# Substitutions at the interface of a nanobody and a HicB family antitoxin

The target was a type II toxin-antitoxin system HicB family antitoxin.

Target sequence: MKLTVDIHKGEKFFIARVPELGVTTQGKTRQEAKKNLKEAVQLHLESMVEYMIEKGNVKFSNNRVISLSK

Starting nanobody, numbered sequentially along the chain: QVQLVESVGGLVQPGDSLRLSCAASGPDLIILLTAWFRQVPGKEREFVSHIFGSDKTGYADSVEGRFTISRDSAKRTVYLQMNTLAPEDTAAYYCAALAVLFTDGTVSEPQLSWGQGTLVTVSS

In silico complex, binder last:
Amino acid sequence: MKLTVDIHKGEKFFIARVPELGVTTQGKTRQEAKKNLKEAVQLHLESMVEYMIEKGNVKFSNNRVISLSK
Amino acid sequence: QVQLVESVGGLVQPGDSLRLSCAASGPDLIILLTAWFRQVPGKEREFVSHIFGSDKTGYADSVEGRFTISRDSAKRTVYLQMNTLAPEDTAAYYCAALAVLFTDGTVSEPQLSWGQGTLVTVSS
Repeated sequence: MKLTVDIHKGEKFFIARVPELGVTTQGKTRQEAKKNLKEAVQLHLESMVEYMIEKGNVKFSNNRVISLSK
Repeated sequence: QVQLVESVGGLVQPGDSLRLSCAASGPDLIILLTAWFRQVPGKEREFVSHIFGSDKTGYADSVEGRFTISRDSAKRTVYLQMNTLAPEDTAAYYCAALAVLFTDGTVSEPQLSWGQGTLVTVSS
């Protein structure tokens, strides 16, 4: 599963989002919007991974690539 | 790809301490989780400890209270402080990192990368 990063300029701010995660951020510059998106994506993905580990839905192995899915 | 470099292990006596490190390198990374596993020859790899980028931690019951995982974000390095070592802690210790590549167009699927392992021997 590959997630989309969309960064574009709105009226006052750059808008950055990952639609598949439902994460949208903004910033006065493209770099600021991207930085805010990176932080939000990290928090969202960490929460998903933490939940999956807690529920036993994810296993670590030598050769396993972990896919994020709901 | 994330590259992981582990510290050298060692031979120690029961009751000794040892600190392992795992340094990560690679561009455009979000490291979601770093973990330590261990493996005794002929057995399956066993979870030891993990740490998230948020510094939330977890431990296997067998090491909780004796081992401490921590990280230094400036050095992109995670540490495993192993105290009160016992012969049953003898194993090859592996660090693993779950990471995504973050670019202008995409976030990659999370991929798990492994270090090459380091041997810790606690004499009996």

Every structure and outcome described here was a computational prediction, not a laboratory measurement.

## CDR1 and CDR3 against the target helix

The first mutant, I30->Y + L33->V, altered CDR1 of the starting nanobody, which served as the template, or best design so far. I30 had packed against target K38 and Q42, and L33 against target F60. When the pair was evaluated, it hurt predicted binding. No reliable pose emerged, so crowding by the tyrosine and lost reach from the shorter valine both remained possible causes.

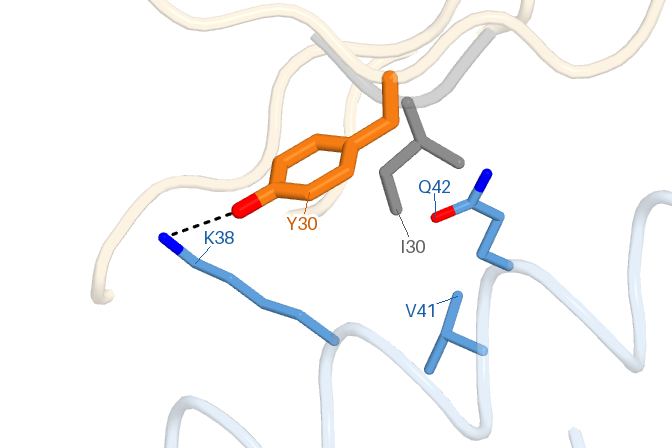
Close-up of I30->Y near target K38, V41 and Q42, with the old side chain in gray, the new one in orange and target residues in blue. Here and below, any dashes link polar atoms that lie close in one sampled model; some don't hold up in repeat predictions, and the text doesn't count them.

Next came I31->V + V107->I. In CDR1, I31 had only grazed target Q42 and E46; in CDR3, V107 had packed on target L3 and shared a backbone hydrogen bond with it. The modelled interface was likely about as good as the template's. V31 formed a backbone hydrogen bond to target Q42, and I107 extended its packing to target V5 and V41. The added contacts brought no evident benefit, and the template was kept.

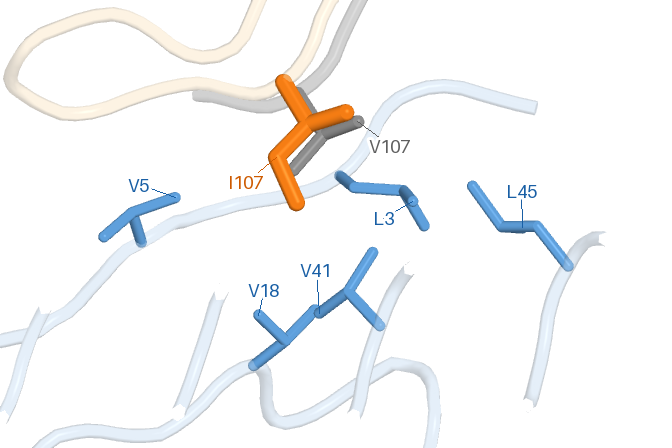
Close-up of V107->I with target L3, V5, V18, V41 and L45.

L32->P + F102->W changed two residues facing the target helix. L32 of CDR1 had rested on target L45 and E46, and F102 of CDR3 on target K34, L37 and K38. Applied together, the substitutions were predicted to be detrimental. The complex could not be modelled with confidence. Proline restricts the backbone and tryptophan needs extra room, so either might have disturbed the fit.

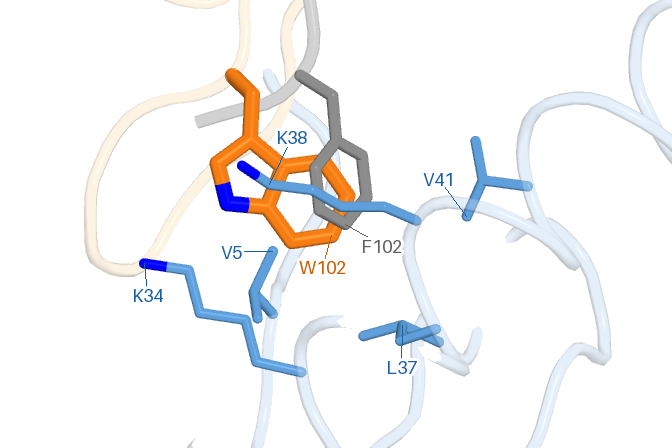
Close-up of F102->W with target V5, K34, L37, K38 and V41.

L32->W + D104->I replaced the same leucine along with a CDR3 aspartate that had formed salt bridges with target R30 and K34. Judged against the template, this mutant's predicted hold was far looser. Its pose was again uncertain. Isoleucine cannot form salt bridges, and tryptophan may have been too bulky beside target L45, but the two effects could not be separated.

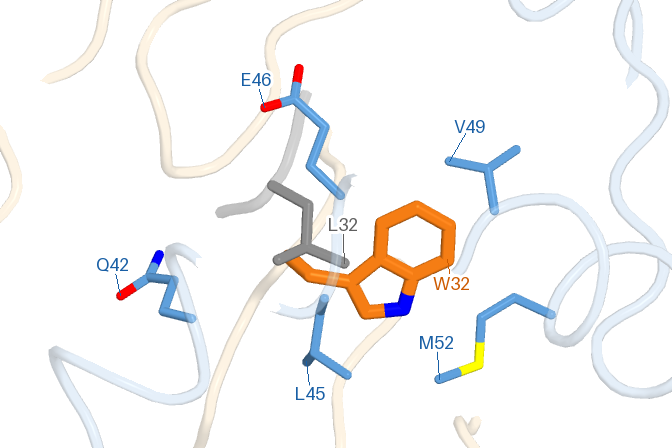
Close-up of L32->W with target Q42, L45, E46, V49 and M52.

## Contacts with the target's N-terminal segment and flanking surfaces

In S54->G + T106->E, the CDR2 serine had made a backbone hydrogen bond to target E46, and the CDR3 threonine had packed on target K2. The mutant's computed binding was stronger than the template's. G54 had no persistent contact, and E106 only brushed target K2 through V5. Elsewhere, binder L32 shifted from target E46 to V49, and framework F47 reached target F60. A more flexible CDR2 or an acid near target K2 might have helped, although the contacts did not settle the matter. This mutant became the template.

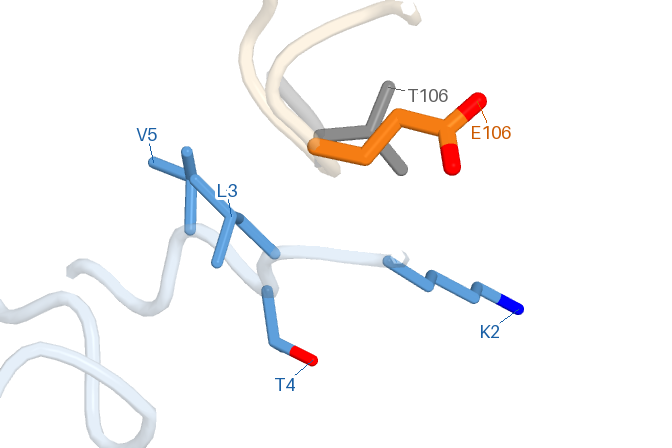
Close-up of T106->E with target K2, L3, T4 and V5.

F102->L + V107->I lay wholly within CDR3. In the new template, F102 touched target V5, K34, L37, K38 and V41, while V107 still paired with target L3. The combination weakened the predicted interaction. L102 kept the same neighbors and I107 added target V5, V18 and V41, but binder E109 lost its hydrogen bond to the target M1 backbone. Because V107->I had earlier been part of a neutral pair, suspicion fell on the leucine, which may have filled the site less well than a ring.

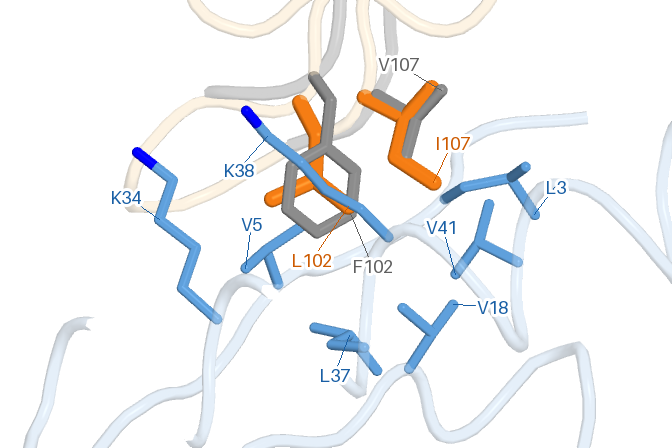
Close-up of F102->L + V107->I with target L3, V5, V18, K34, L37, K38 and V41.

A35->P + L112->I involved a CDR1 alanine in faint contact with target F60 and a CDR3 leucine lying against target V65. On evaluation, the pair neither helped nor hurt predicted binding. P35 packed on target F60, whereas I112 nearly lost touch with target V65. A small gain may have offset a small loss, and neither substitution was retained.

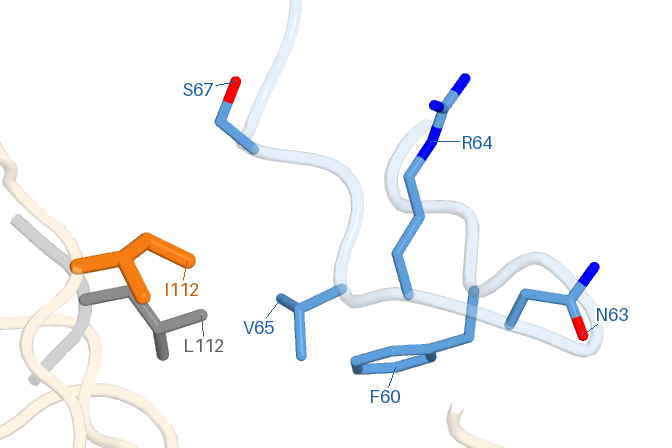
Close-up of L112->I with target F60, N63, R64, V65 and S67.

G105->S gave a side chain to a CDR3 residue whose backbone was hydrogen bonded to that of target V5. The modelled interface was likely better than the template's. S105 preserved the bond, and its neighbors D104 and E106 gained packing on target K34 and K2, respectively, although a few contacts elsewhere lapsed. Being less flexible than glycine, serine may have steadied the loop in its bound shape. The substitution was carried into the template.

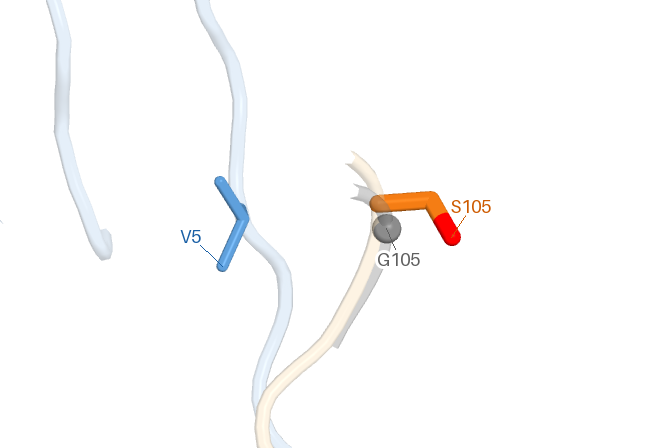
Close-up of G105->S with target V5.

## The nonpolar and basic patches of the helix

L32->P was then made alone, at a point when the leucine packed on target L45 and V49. It was predicted to be detrimental to binding. P32 still touched both residues and added target E46, while binder I30 gained target V41 and L45. The contacts therefore did not explain the decline. Proline may have strained CDR1 or covered the nonpolar patch less fully than leucine.

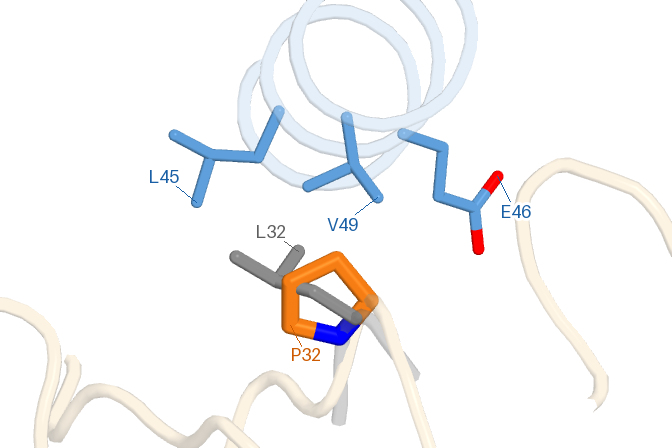
Close-up of L32->P with target L45, E46 and V49.

D28->Y replaced a CDR1 aspartate that had formed a salt bridge with target K34. Relative to the template, the predicted hold was neither firmer nor looser. Y28 found no lasting partner, while binder K56 gained a salt bridge with target E54. The bridge from position 28 thus seemed dispensable, perhaps because binder D104 also paired with that lysine. The template stayed as it was.

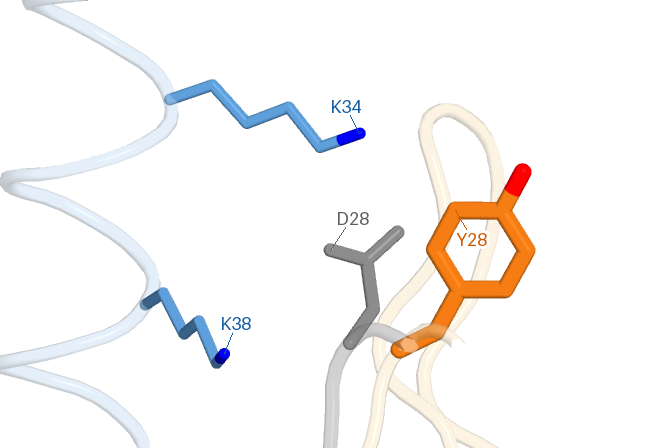
Close-up of D28->Y with target K34 and K38.

F102->Y + E109->Y placed two tyrosines in CDR3. F102 had sat between target V5 and the helix, and E109 had packed on target M1 and hydrogen bonded to its backbone. Computed binding was much weaker than the template's. Y102 formed a hydrogen bond to the target K38 backbone but left target V5, and Y109 kept only its packing. The salt bridges from binder D28 to target K34 and binder D104 to target R30 also disappeared. The hydroxyl at 102 may have displaced the loop, though the lost bond at 109 could also have contributed.

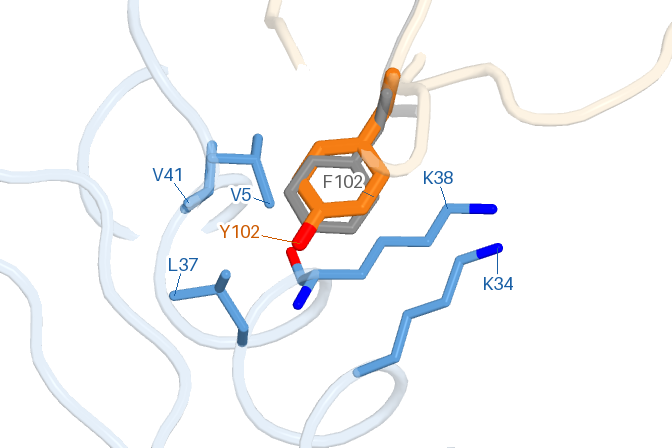
Close-up of F102->Y with target V5, K34, L37, K38 and V41.

G53->A + D104->S changed a CDR2 glycine that scarcely met target E46 and the aspartate that bridged target R30 and K34. Together they weakened the predicted interaction. A53 packed on target Q42, and S104 made only a hydrogen bond to target K34. Binder D28 lost its salt bridge, and binder L32 and H50 lost contact with target V49 and I53, respectively. Removing a negative charge from this basic patch was a plausible cause, as was a shift in CDR2.

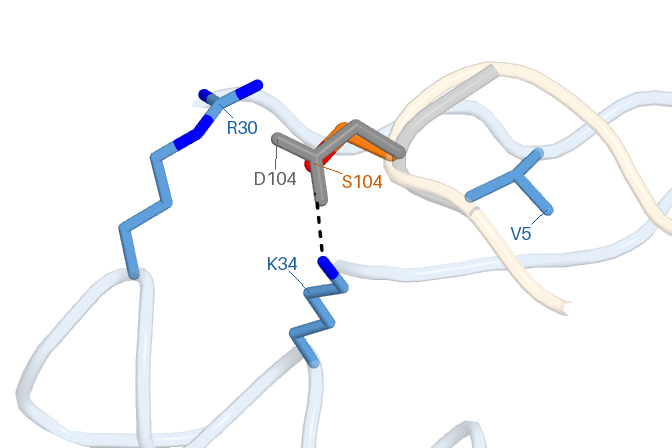
Close-up of D104->S with target V5, R30 and K34.

## The CDR3 turn and neighboring loops

S105->T added a methyl group to the serine whose backbone paired with target V5. When evaluated, it neither improved nor impaired predicted binding. T105 kept the hydrogen bond, although binder H50 lost its packing on target I53. A contact made through the backbone could apparently accommodate either small side chain, and serine was retained.

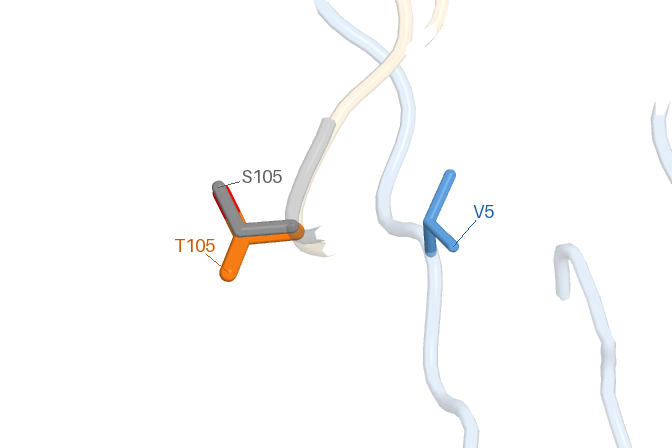
Close-up of S105->T with target V5.

G53->L + E106->D enlarged the glycine near target E46 and shortened the glutamate, which by now both packed on target K2 and formed a salt bridge with it. The modelled interface was likely far worse than the template's. D106 lost the bridge and merely skimmed target K2 through V5. L53 touched target Q42 and E46, making a backbone hydrogen bond to the latter, but binder L32 and H50 lost the same contacts as in the mutant containing A53. Aspartate may have been too short, and a side chain at 53 may have unseated its neighbors.

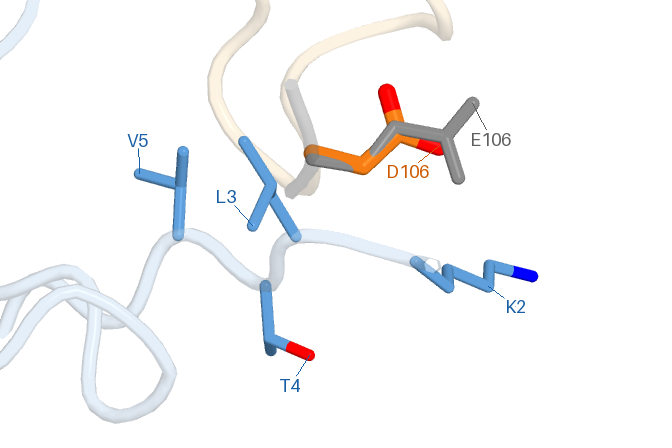
Close-up of E106->D with target K2, L3, T4 and V5.

D28->G + L101->I removed the CDR1 salt bridge to target K34 and altered a CDR3 leucine with no consistent target contact. In this binder, the pair was predicted to be beneficial. G28 only grazed target K38, and I101 still had no regular partner. Binder K56 gained a salt bridge with target E54, but it had also done so in the neutral D28->Y mutant. The contacts offered no clear explanation, and the gain may have come from loop shape. Both substitutions entered the template.

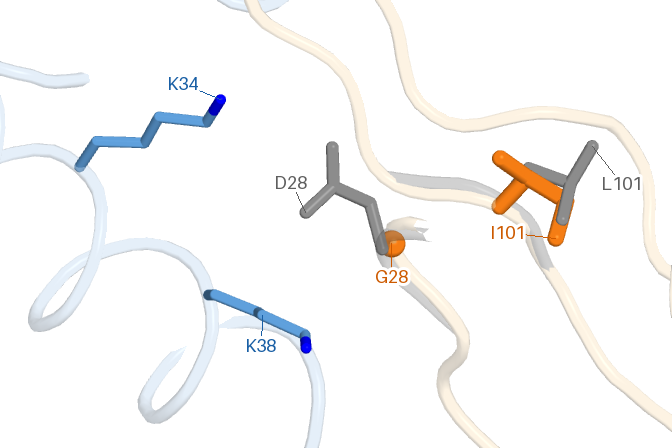
Close-up of D28->G + L101->I with target K34 and K38.

F102->W was next tested by itself, replacing a ring that packed on target V5, K34, L37 and K38. Compared with the template, its predicted hold was far looser. W102 touched target L37, K38 and V41 but no longer V5 or K34. Salt bridges vanished between binder D104 and target R30, binder K56 and target E54, and binder K75 and target E46. The larger ring probably fitted poorly and shifted the nanobody across the helix.

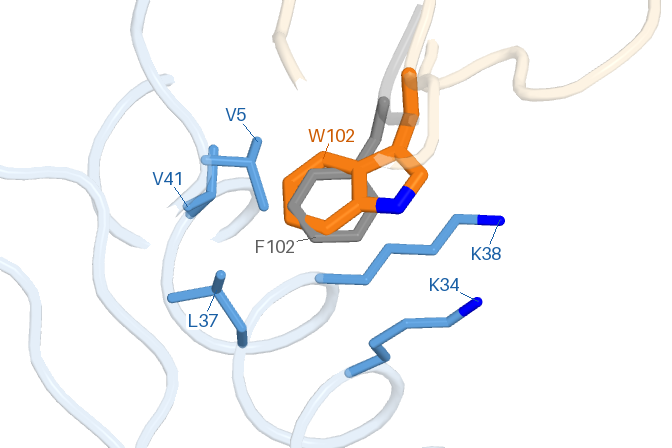
Close-up of F102->W with target V5, K34, L37, K38 and V41.

F102->D + E106->G exchanged that same ring for an acid and removed the side chain paired with target K2. Computed binding was much weaker than the template's, and no dependable pose was obtained. Despite the nearby lysines, aspartate was probably ill suited to a site lined by target V5 and L37, while glycine could supply no salt bridge. Neither effect was isolated.

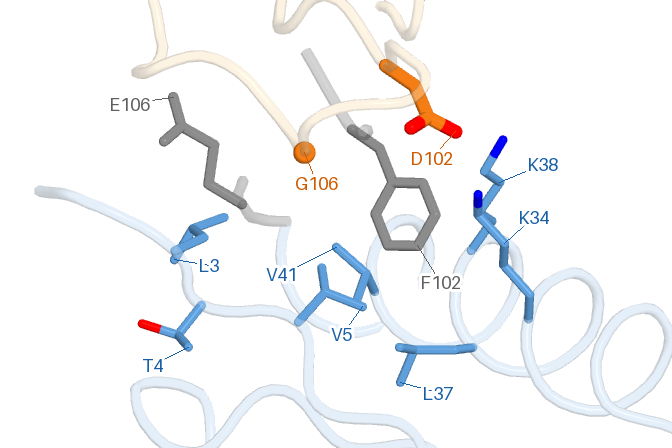
Close-up of F102->D + E106->G with target L3, T4, V5, K34, L37, K38 and V41.

## What the target favored in a binder

The best design carried D28->G + S54->G + L101->I + G105->S + T106->E. Its interface was modelled with confidence, and its predicted binding was far better than that of the starting nanobody.

Final sequence: QVQLVESVGGLVQPGDSLRLSCAASGPGLIILLTAWFRQVPGKEREFVSHIFGGDKTGYADSVEGRFTISRDSAKRTVYLQMNTLAPEDTAAYYCAALAVIFTDSEVSEPQLSWGQGTLVTVSS

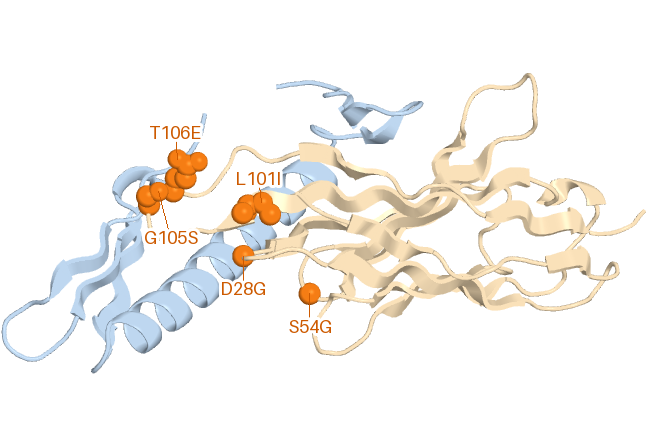
The final complex, with the target in pale blue, the binder in pale orange and side chains that differ from the start as orange spheres.

The predictions favored phenylalanine at binder position 102, between target V5 and the helix residues K34, L37 and K38. Every mutant that replaced it fared worse, although only tryptophan was tested alone. They also favored backbone pairing from binder 105 and 107 to target V5 and L3, with serine or threonine preferred to glycine at 105. Acids in this loop matched the target's positive charges, with binder D104 facing R30 and K34, and binder E106 facing K2. Mutants lacking either acid after its introduction or from the start of the series generally fared worse than templates that had it, but always carried a second substitution.

Farther along the target, the favored design set nonpolar binder side chains on the exposed surface: I30 on K38 and Q42, L32 on L45 and V49, and L33, F37 and F47 on F60. Binder K56 and K75 met the acidic target residues E50, E54 and E46. Binder position 28 did not need its salt bridge.

The clearest substitutions to avoid were tryptophan at binder 102 and proline at 32. Paired substitutions also cautioned against adding a side chain at 53 or shortening the acid at 106. Overall, the predictions favored preserving the central packing and charge pairs while making small changes to the loops around them.